# Mutational analysis of a nanobody designed against aminoglycoside 2'-N-acetyltransferase I

The target is aminoglycoside 2'-N-acetyltransferase I from Streptoalloteichus.

Target sequence: MRTVRDEELTTAELAELRAFLDAAYDYEFGDEDWRHALGGWHVLGSVDGALVAHAAVIPRTLHSGSRAWRTGYVEAVGVRPDQRGHGHGRTVMLAAADHLRTTYELGALSAGPQNWAFYERLGWLRWTGPTFVEVNGERRRTTEDDGEVFVLPTPATGEFDQTAPLVCEWRSGDAW

Starting nanobody, numbered sequentially along the chain: EVQLVESGGGLVQAGGSLRLSCVASGITIDDNLMAWYRQPPGNERDWVATIFDDYIGYADSVKGRFTVSRDNAKNTLYLQMNSLEPEDTATYYCWDQQKNIWGQGTLVTVSS

Structure prediction before any mutation:
Amino acid sequence: MRTVRDEELTTAELAELRAFLDAAYDYEFGDEDWRHALGGWHVLGSVDGALVAHAAVIPRTLHSGSRAWRTGYVEAVGVRPDQRGHGHGRTVMLAAADHLRTTYELGALSAGPQNWAFYERLGWLRWTGPTFVEVNGERRRTTEDDGEVFVLPTPATGEFDQTAPLVCEWRSGDAW
Amino acid sequence: EVQLVESGGGLVQAGGSLRLSCVASGITIDDNLMAWYRQPPGNERDWVATIFDDYIGYADSVKGRFTVSRDNAKNTLYLQMNSLEPEDTATYYCWDQQKNIWGQGTLVTVSS
């Protein structure tokens, strides 16, 4: 596993990563998904010099009540299709968690129900409170994301209530 | 009752080695994600190393110098620290993710 900042990847490495993600997501990985995976850190798994797994950790701010967290938001988790079932996804997520515990006050991600058990076994906690996105100082409900946001506490998280409102900042594309 | 008890800290000269131990009771460490953290004087706790099944992770500052391991029969986590430097001076803690339990720490002082 190799953990690097965005700017440490060459143009060729970024092109390889994009092609990897396109394949890992069955070519349903769009330009906005790609933009969401940039601006932070990448955890890269390789076998014989070939990329087999990836996760991005992106800086975001999440809020609950009066508490705001510098958050490592995990994006673009993928395993090369012919390498699935070998534990690469688990390994890349454990390395991403090690990184975010070093850099951020909280980890977070969004995942569909088919992946909930996977993240729960790794110690991620499903947020049960209502989710929101903040647009121009006003909160909007993201009811389709309720129950699909997971958090990973760090030594710096402090106390929190998984049943309270959780708020992210607006971005183009999917809010969570 | 779950407890983690660190030992093996002390004063060592730069370039030296120490092995830290963390004895667990009330949990079985072979099923858990376990980690070492350290807190330098006047600073926050920093992640050092993680072990979970066959996964091992290290902070960049310790790669190649520190080795985490465990002995499941003794329910003990180890940190072998080689090529110690003054910046490694800290209180070292073990941590269990599942129970979110910390040990009380063991002080390592590296002198030049």
């Amino acid at each position: 596993m190799r953990t690097v900042r965005d700017e440490e990847l060459t143009t060729a490495e970024l092109a390889e990563l994009r092609a990897f993600l396109d394949a890992a997501y069955d070519y349903e990985f769009g330009d906005e998904d790609w933009r969401h995976a940039l601006g932070g850190w990448h955890v890269l798994g390789s076998v014989d010099g070939a990329l087999v797994a990836h996760a991005a950790v992106i800086p975001r701010t999440l809020h609950s009540g009066s508490r705001a967290w510098r958050t490592g938001y995990v994006e673009a988790v993928g395993v090369r299709p012919d390498q699935r079932g070998h534990g690469h996804g688990r390994t890349v997520m454990l390395a991403a968690a090690d990184h975010l515990r070093t850099t951020y006050e909280l980890g977070a991600l969004s995942a569909g129900p088919q992946n909930w058990a996977f993240y729960e076994r790794l110690g991620w906690l499903r947020w049960t409170g209502p989710t929101f996105v903040e647009v121009n100082g006003e909160r909007r409900r993201t009811t389709e994301d309720d129950g699909e946001v997971f958090v990973l506490p760090t030594p710096a998280t402090g106390e929190f209530d998984q049943t309270a409102p959780l708020v992210c900042e607006w971005r183009s594309g999917d809010a969570w | 009752e779950v407890q983690l008890v660190e030992s093996g800290g002390g004063l060592v000269q730069a370039g030296g080695s120490l092995r830290l131990s963390c004895v667990a009771s009330g949990i079985t460490i072979d099923d858990n994600l376990m980690a070492w953290y350290r807190q330098p004087p006047g600073n926050e706790r920093d992640w050092v190393a993680t072990i979970f099944d066959d996964y091992i992770g290290y902070a960049d500052s310790v790669k190649g110098r520190f080795t985490v391991s465990r002995d499941n029969a003794k329910n003990t986590l180890y940190l072998q620290m080689n090529s110690l430097e003054p910046e490694d001076t800290a209180t070292y803690y073990c941590w269990d993710q599942q129970k979110n339990i910390w040990g009380q720490g063991t002080l390592v002082t590296v002198s030049s």

All structures and binding changes described here are predictions of a computational model, not measurements.

## Phe52Gly/Tyr55Phe

In the binder's CDR2, Phe52 rests on target Leu94, while Tyr55 lies along target Thr91, Leu94, Ala95 and Asp98, hydrogen bonding to Asp98 and the Ala95 backbone. The double mutation is computed to be strongly unfavorable, and no reliable binding pose emerges. The loss of a ring at 52, a hydroxyl at 55 or both could be responsible.

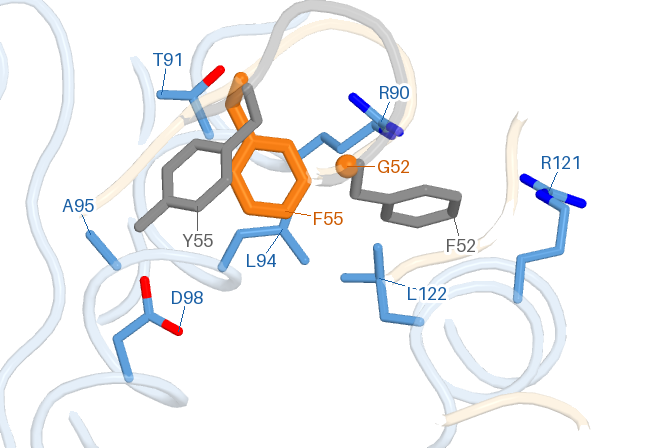
Phe52Gly/Tyr55Phe overlaid on the parent's pose near target Leu94, Ala95 and Asp98, with old side chains gray, new ones orange and target residues blue. In every panel, a dashed line is a polar contact in that particular model; only those that persist from model to model count as bonds in the text.

## Asp53Gly/Tyr55Leu

Binder Asp53, which forms a salt bridge with target Arg90, is replaced together with the helix-contacting Tyr55. The variant is predicted to destabilize the complex severely and cannot be placed with confidence. It gives up a charge and a hydrogen-bonding ring at once, so their costs cannot be separated.

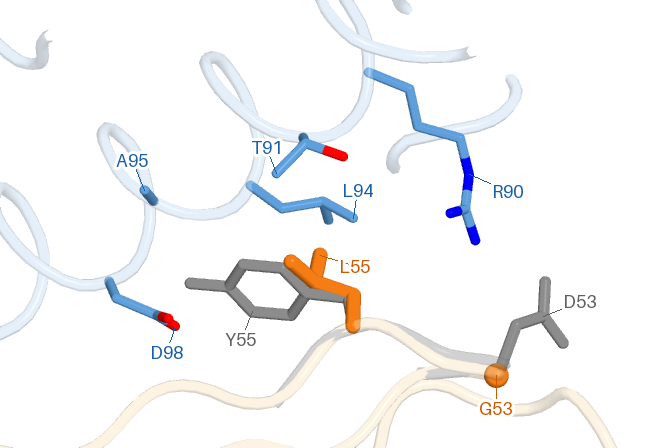
Asp53Gly/Tyr55Leu overlaid on the parent's pose near target Arg90, Leu94 and Asp98.

## Asn32Arg

Asn32, in the binder's CDR1, has no consistent contact with the target. Arginine here is computed to be favorable, and the variant becomes the parent. Arg32 makes no lasting contact either, so the contacts do not explain the gain.

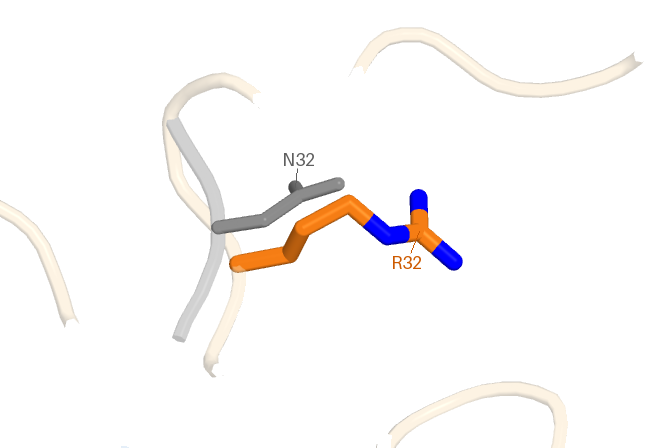
Asn32Arg, with no target residue near enough to be drawn.

## Leu33Tyr

The neighboring binder residue, Leu33, packs against target Arg101. Tyrosine is predicted to destabilize the complex greatly, leaving the pose uncertain. Its long, rigid ring probably does not fit the space that leucine occupies.

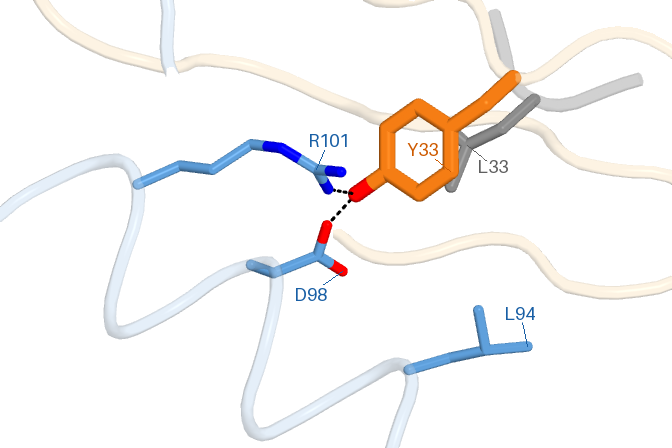
Leu33Tyr beside target Leu94, Asp98 and Arg101.

## Thr50Met

Binder Thr50, in CDR2, donates a hydrogen bond to target Asp98. The mutation is computed to be highly unfavorable and yields no dependable pose. Methionine cannot donate that bond, and its greater length may crowd the target helix.

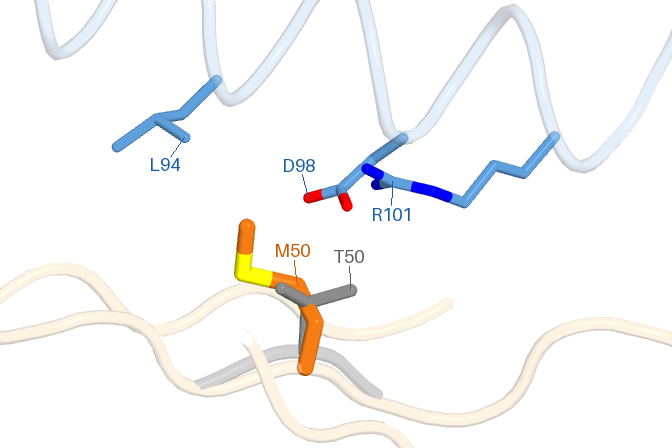
Thr50Met overlaid on the parent's pose near target Leu94, Asp98 and Arg101.

## Asp53Glu

This mutation lengthens binder Asp53, a salt-bridge partner of target Arg90, by one methylene. Predicted stability is essentially unchanged, and the parent is kept. Glu53 retains the bridge and packs against Arg90, which also gains a hydrogen bond to the backbone of binder Phe52. Either acid appears able to supply the charge pairing, and the added contacts bring no evident benefit.

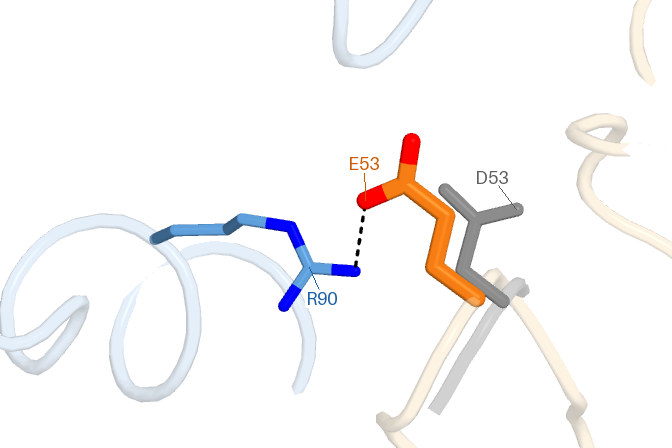
Asp53Glu beside target Arg90.

## Tyr55Gly

In the current parent, binder Tyr55 covers target Thr91, Leu94 and Asp98 and hydrogen bonds to the last. Removing its side chain is predicted to destabilize the complex sharply, with no well-defined pose remaining. This single mutation suggests that tyrosine anchors CDR2 on the helix, although glycine may also loosen the loop.

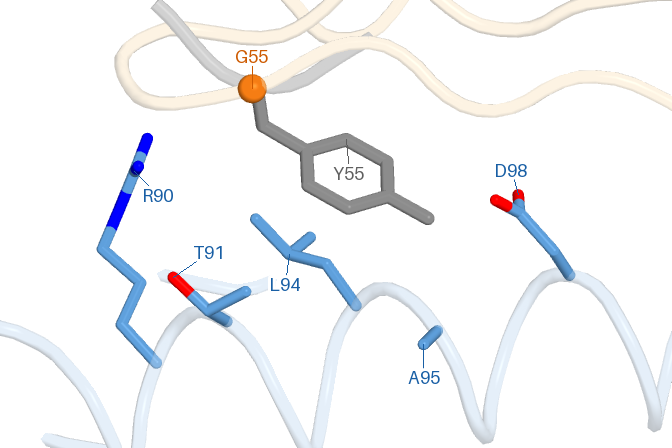
Tyr55Gly overlaid on the parent's pose near target Thr91, Leu94 and Asp98.

## Gln97Trp

Gln97, in the binder's CDR3, hydrogen bonds to target Arg101 and the backbone of target Leu122. Tryptophan is computed to be very unfavorable, and the binder's placement becomes unreliable. A glutamine amide can both accept and donate hydrogen bonds, a dual role that the bulky indole is unlikely to fill.

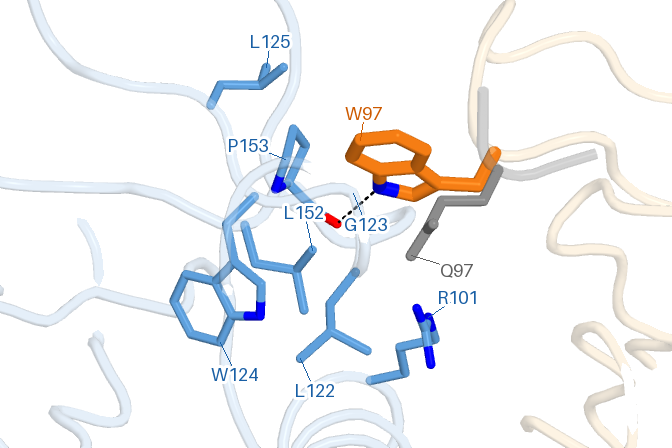
Gln97Trp among target Arg101, Leu122, Leu152 and Pro153.

## Gly57Arg

Binder Gly57, in CDR2, only grazes target Asp98. Arginine is computed to be about neutral and is not carried forward. Despite its complementary charge, it too merely brushes Asp98. Binder Trp95 gains packing on target Pro153 and Thr154, as does Gln97 on target Leu152. Meanwhile, binder Trp47 and Thr50 lose their contacts with Asp98, and Tyr55 leaves target Thr91. These shifts may offset one another.

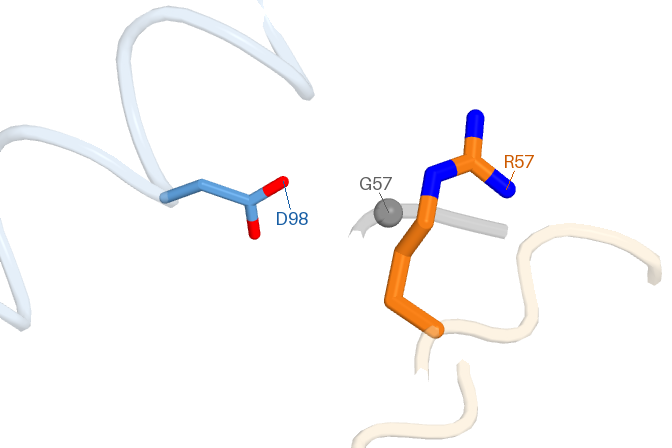
Gly57Arg near target Asp98.

## Asn100Leu

Binder Asn100, in CDR3, has no persistent partner on the target. Leucine is predicted to stabilize the complex and joins Arg32 in the parent. Leu100 packs against Pro153 in a target loop, probably because an aliphatic side chain suits the nonpolar proline ring better than an amide does.

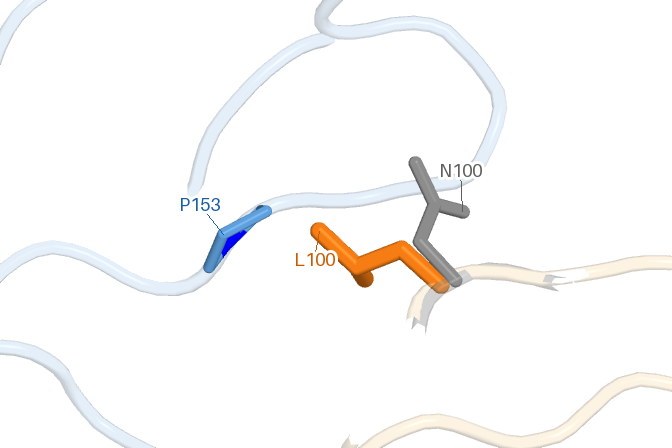
Asn100Leu beside target Pro153.

## Leu33Asp/Leu100Ser

Binder Leu33 and Leu100 lie against target Arg101 and Pro153, respectively. Making both polar is computed to be strongly unfavorable, and no trustworthy pose results. Lost nonpolar packing at either site is a plausible cause, and any attraction between aspartate and Arg101 evidently fails to compensate.

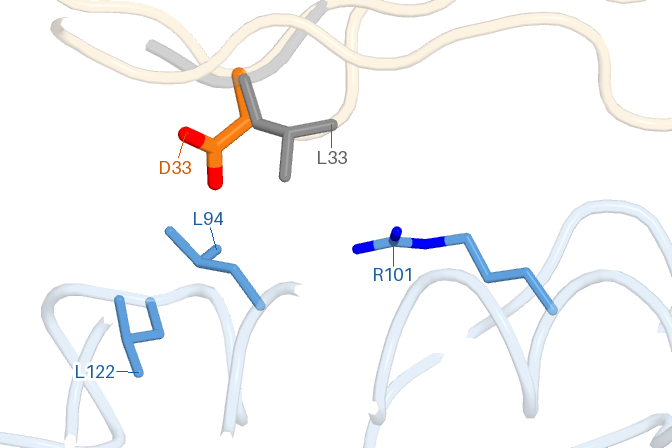
Leu33Asp overlaid on the parent's pose near target Leu94, Arg101 and Leu122.

## Ile56Thr/Gly57Asn

In the binder's CDR2, Ile56 makes no sustained target contact and Gly57 scarcely reaches target Asp98. Together the mutations are predicted to stabilize the complex, and both enter the parent. Asn57 hydrogen bonds to Asp98, while Thr56 finds no regular partner. Binder Thr50 gains packing on Asp98, and Tyr55 trades its packing there for a hydrogen bond to the backbone of target Ala95. The richer polar network may explain the gain, but neither mutation is tested alone.

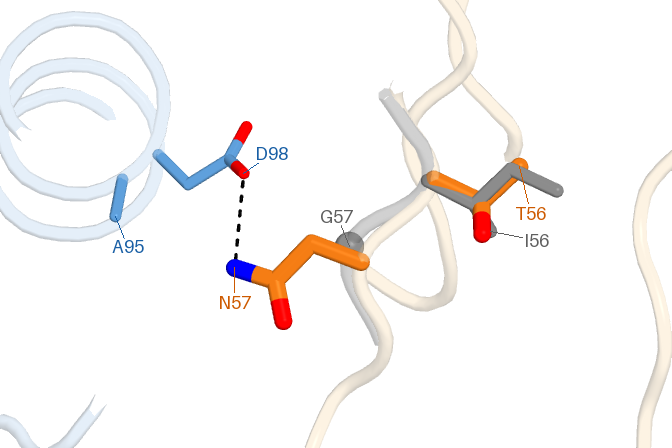
Ile56Thr/Gly57Asn near target Ala95 and Asp98.

## Leu33Gly/Asn57Gly

This variant removes the binder side chains that pack on target Arg101 (Leu33) and bond to target Asp98 (Asn57). It is computed to be unfavorable. Gly33 loses steady contact and Gly57 only skims Asp98, although binder Tyr55 gains packing on target Ala95 and Asp98. Either truncation could contribute to the penalty.

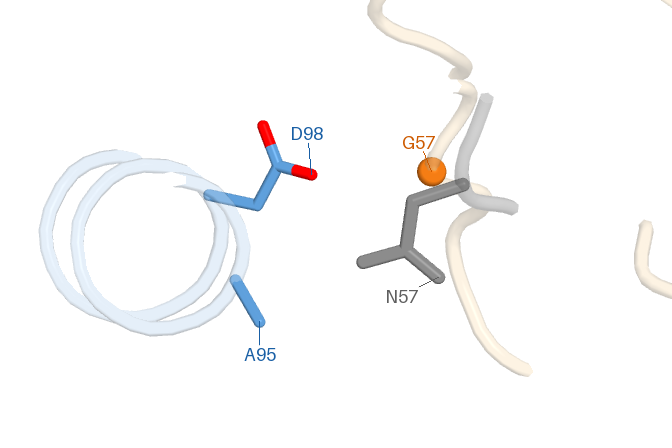
Asn57Gly near target Ala95 and Asp98.

## Asn57Gln

Binder Asn57 hydrogen bonds to target Asp98, and glutamine carries the same amide one carbon farther out. A large destabilization of the complex is predicted. Gln57 barely meets Asp98, suggesting that the amide is now misplaced. The lost bond does not explain the size of the penalty, since glycine and arginine also lack it and are tolerated in other variants.

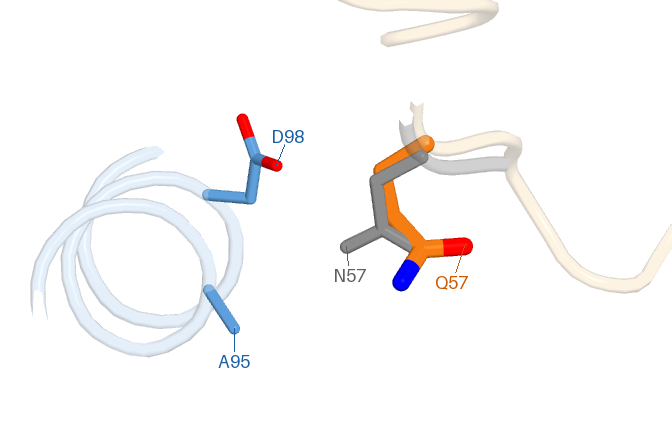
Asn57Gln near target Ala95 and Asp98.

## Trp95Glu

Trp95, in the binder's CDR3, spans target Arg101 and Pro155. Glutamate is computed to be highly unfavorable and gives no convincing pose. Although an acid could in principle pair with arginine, this site appears to need the broad packing surface of the indole.

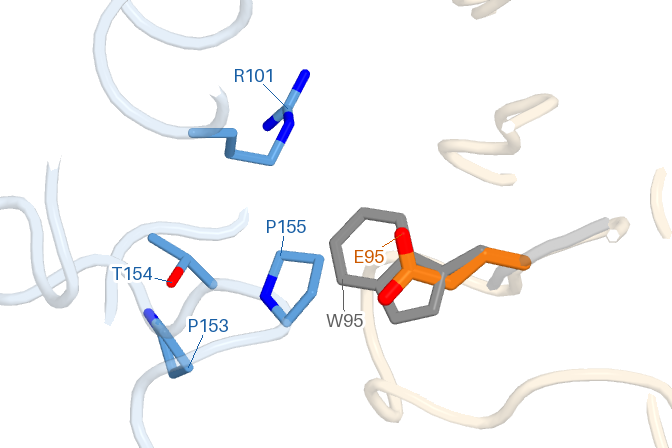
Trp95Glu overlaid on the parent's pose near target Arg101, Pro153, Thr154 and Pro155.

## Thr50Phe

Binder Thr50 now both packs against and hydrogen bonds to target Asp98. Phenylalanine is predicted to destabilize the complex markedly. The ring touches target Asp98, Arg101 and Thr102, and binder Tyr55, Trp95 and Gln97 gain some packing. However, the threonine hydrogen bond disappears, binder Trp47 leaves Asp98, and Tyr55 loses its hold on target Thr91 and Ala95. As with methionine, a large nonpolar side chain seems to disrupt a site suited to a small polar one.

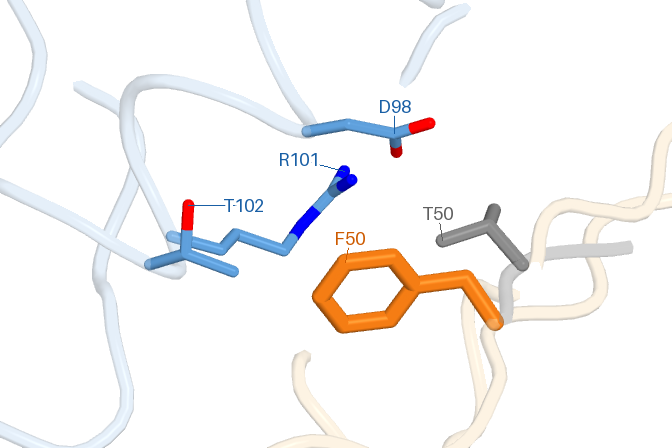
Thr50Phe beside target Asp98, Arg101 and Thr102.

## Trp95Tyr/Leu100Phe

Binder Trp95 rests on target Arg101 and Pro155, and Leu100 on target Pro153. This pair of mutations is computed to be very unfavorable. Phe100 reaches target Leu125 and Pro153, and binder Phe52 picks up target Arg121, but Tyr95 holds no steady contact. Binder Leu33 also loses Arg101, and Gln97 loses its bond to target Leu122. The smaller ring at 95 is a likely cause, though its effect is not isolated.

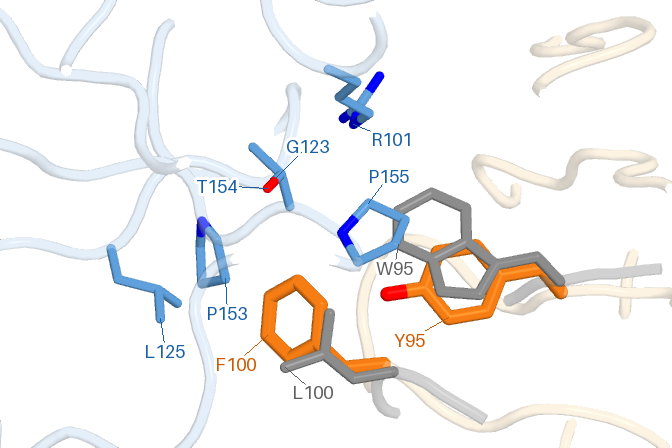
Trp95Tyr/Leu100Phe near target Arg101, Leu125, Pro153 and Pro155.

## Phe52Met/Asn57Gly

Binder Phe52 sits on target Leu94 and Leu122, while Asn57 bonds to target Asp98. The variant leaves predicted stability about the same, and the parent stands. Met52 only lightly touches target Arg90, Leu94, Arg121 and Leu122, as Gly57 does Asp98. New packing of binder Asp53 on Arg90 and of Tyr55 on Asp98 may compensate, so neither replaced side chain appears indispensable.

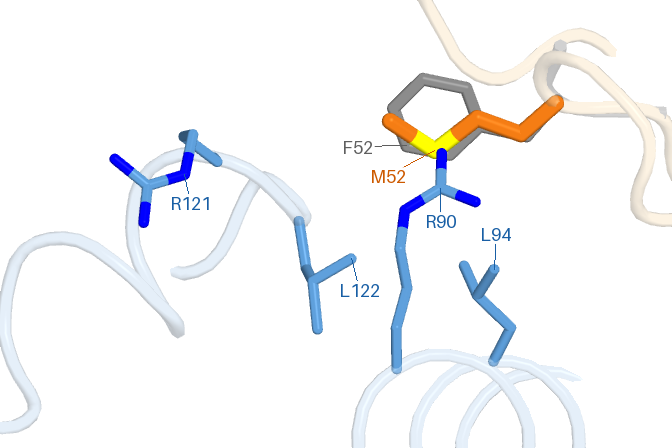
Phe52Met among target Arg90, Leu94, Arg121 and Leu122.

## Asn32Arg/Ile56Thr/Gly57Asn/Asn100Leu

The best design overall carries these four mutations. Together they are predicted to stabilize the complex greatly relative to the start, and the interface is modelled with confidence.

Final sequence: EVQLVESGGGLVQAGGSLRLSCVASGITIDDRLMAWYRQPPGNERDWVATIFDDYTNYADSVKGRFTVSRDNAKNTLYLQMNSLEPEDTATYYCWDQQKLIWGQGTLVTVSS

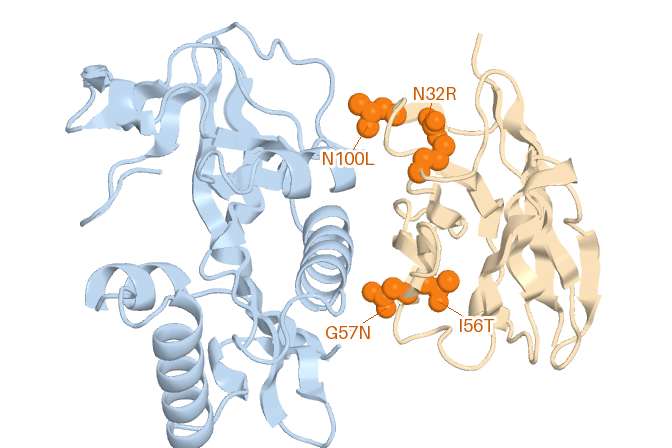
The final complex, with the target pale blue, the binder pale orange and the side chains that differ from the start as orange spheres.

## What the predictions favor

Along the target helix from Arg90 to Thr102, the predictions favor a binder that combines hydrogen bonds with nonpolar packing. Target Asp98 takes bonds from the binder's small Thr50, aromatic Tyr55 and, less critically, Asn57, with framework Trp47 packed alongside. Either acid at binder position 53 pairs with target Arg90. Binder Phe52 covers target Leu94 and Leu122, although methionine is tolerated in one double variant.

Target Arg101 is best served by packing from binder Leu33 and Trp95 and a hydrogen bond from Gln97. The target's loop prolines favor hydrophobic partners: binder Leu100 for Pro153, and Tyr37, Trp95 and Trp102 for Pro155. Arginine at binder position 32 is also favored, without an evident contact.

The predictions disfavor bulkier side chains at binder positions 33, 50 and 97, glutamine at 57, and every tested variant that replaces Tyr55 or Trp95. Extra contacts or a complementary charge do not by themselves improve predicted binding; side-chain size and placement appear to matter more.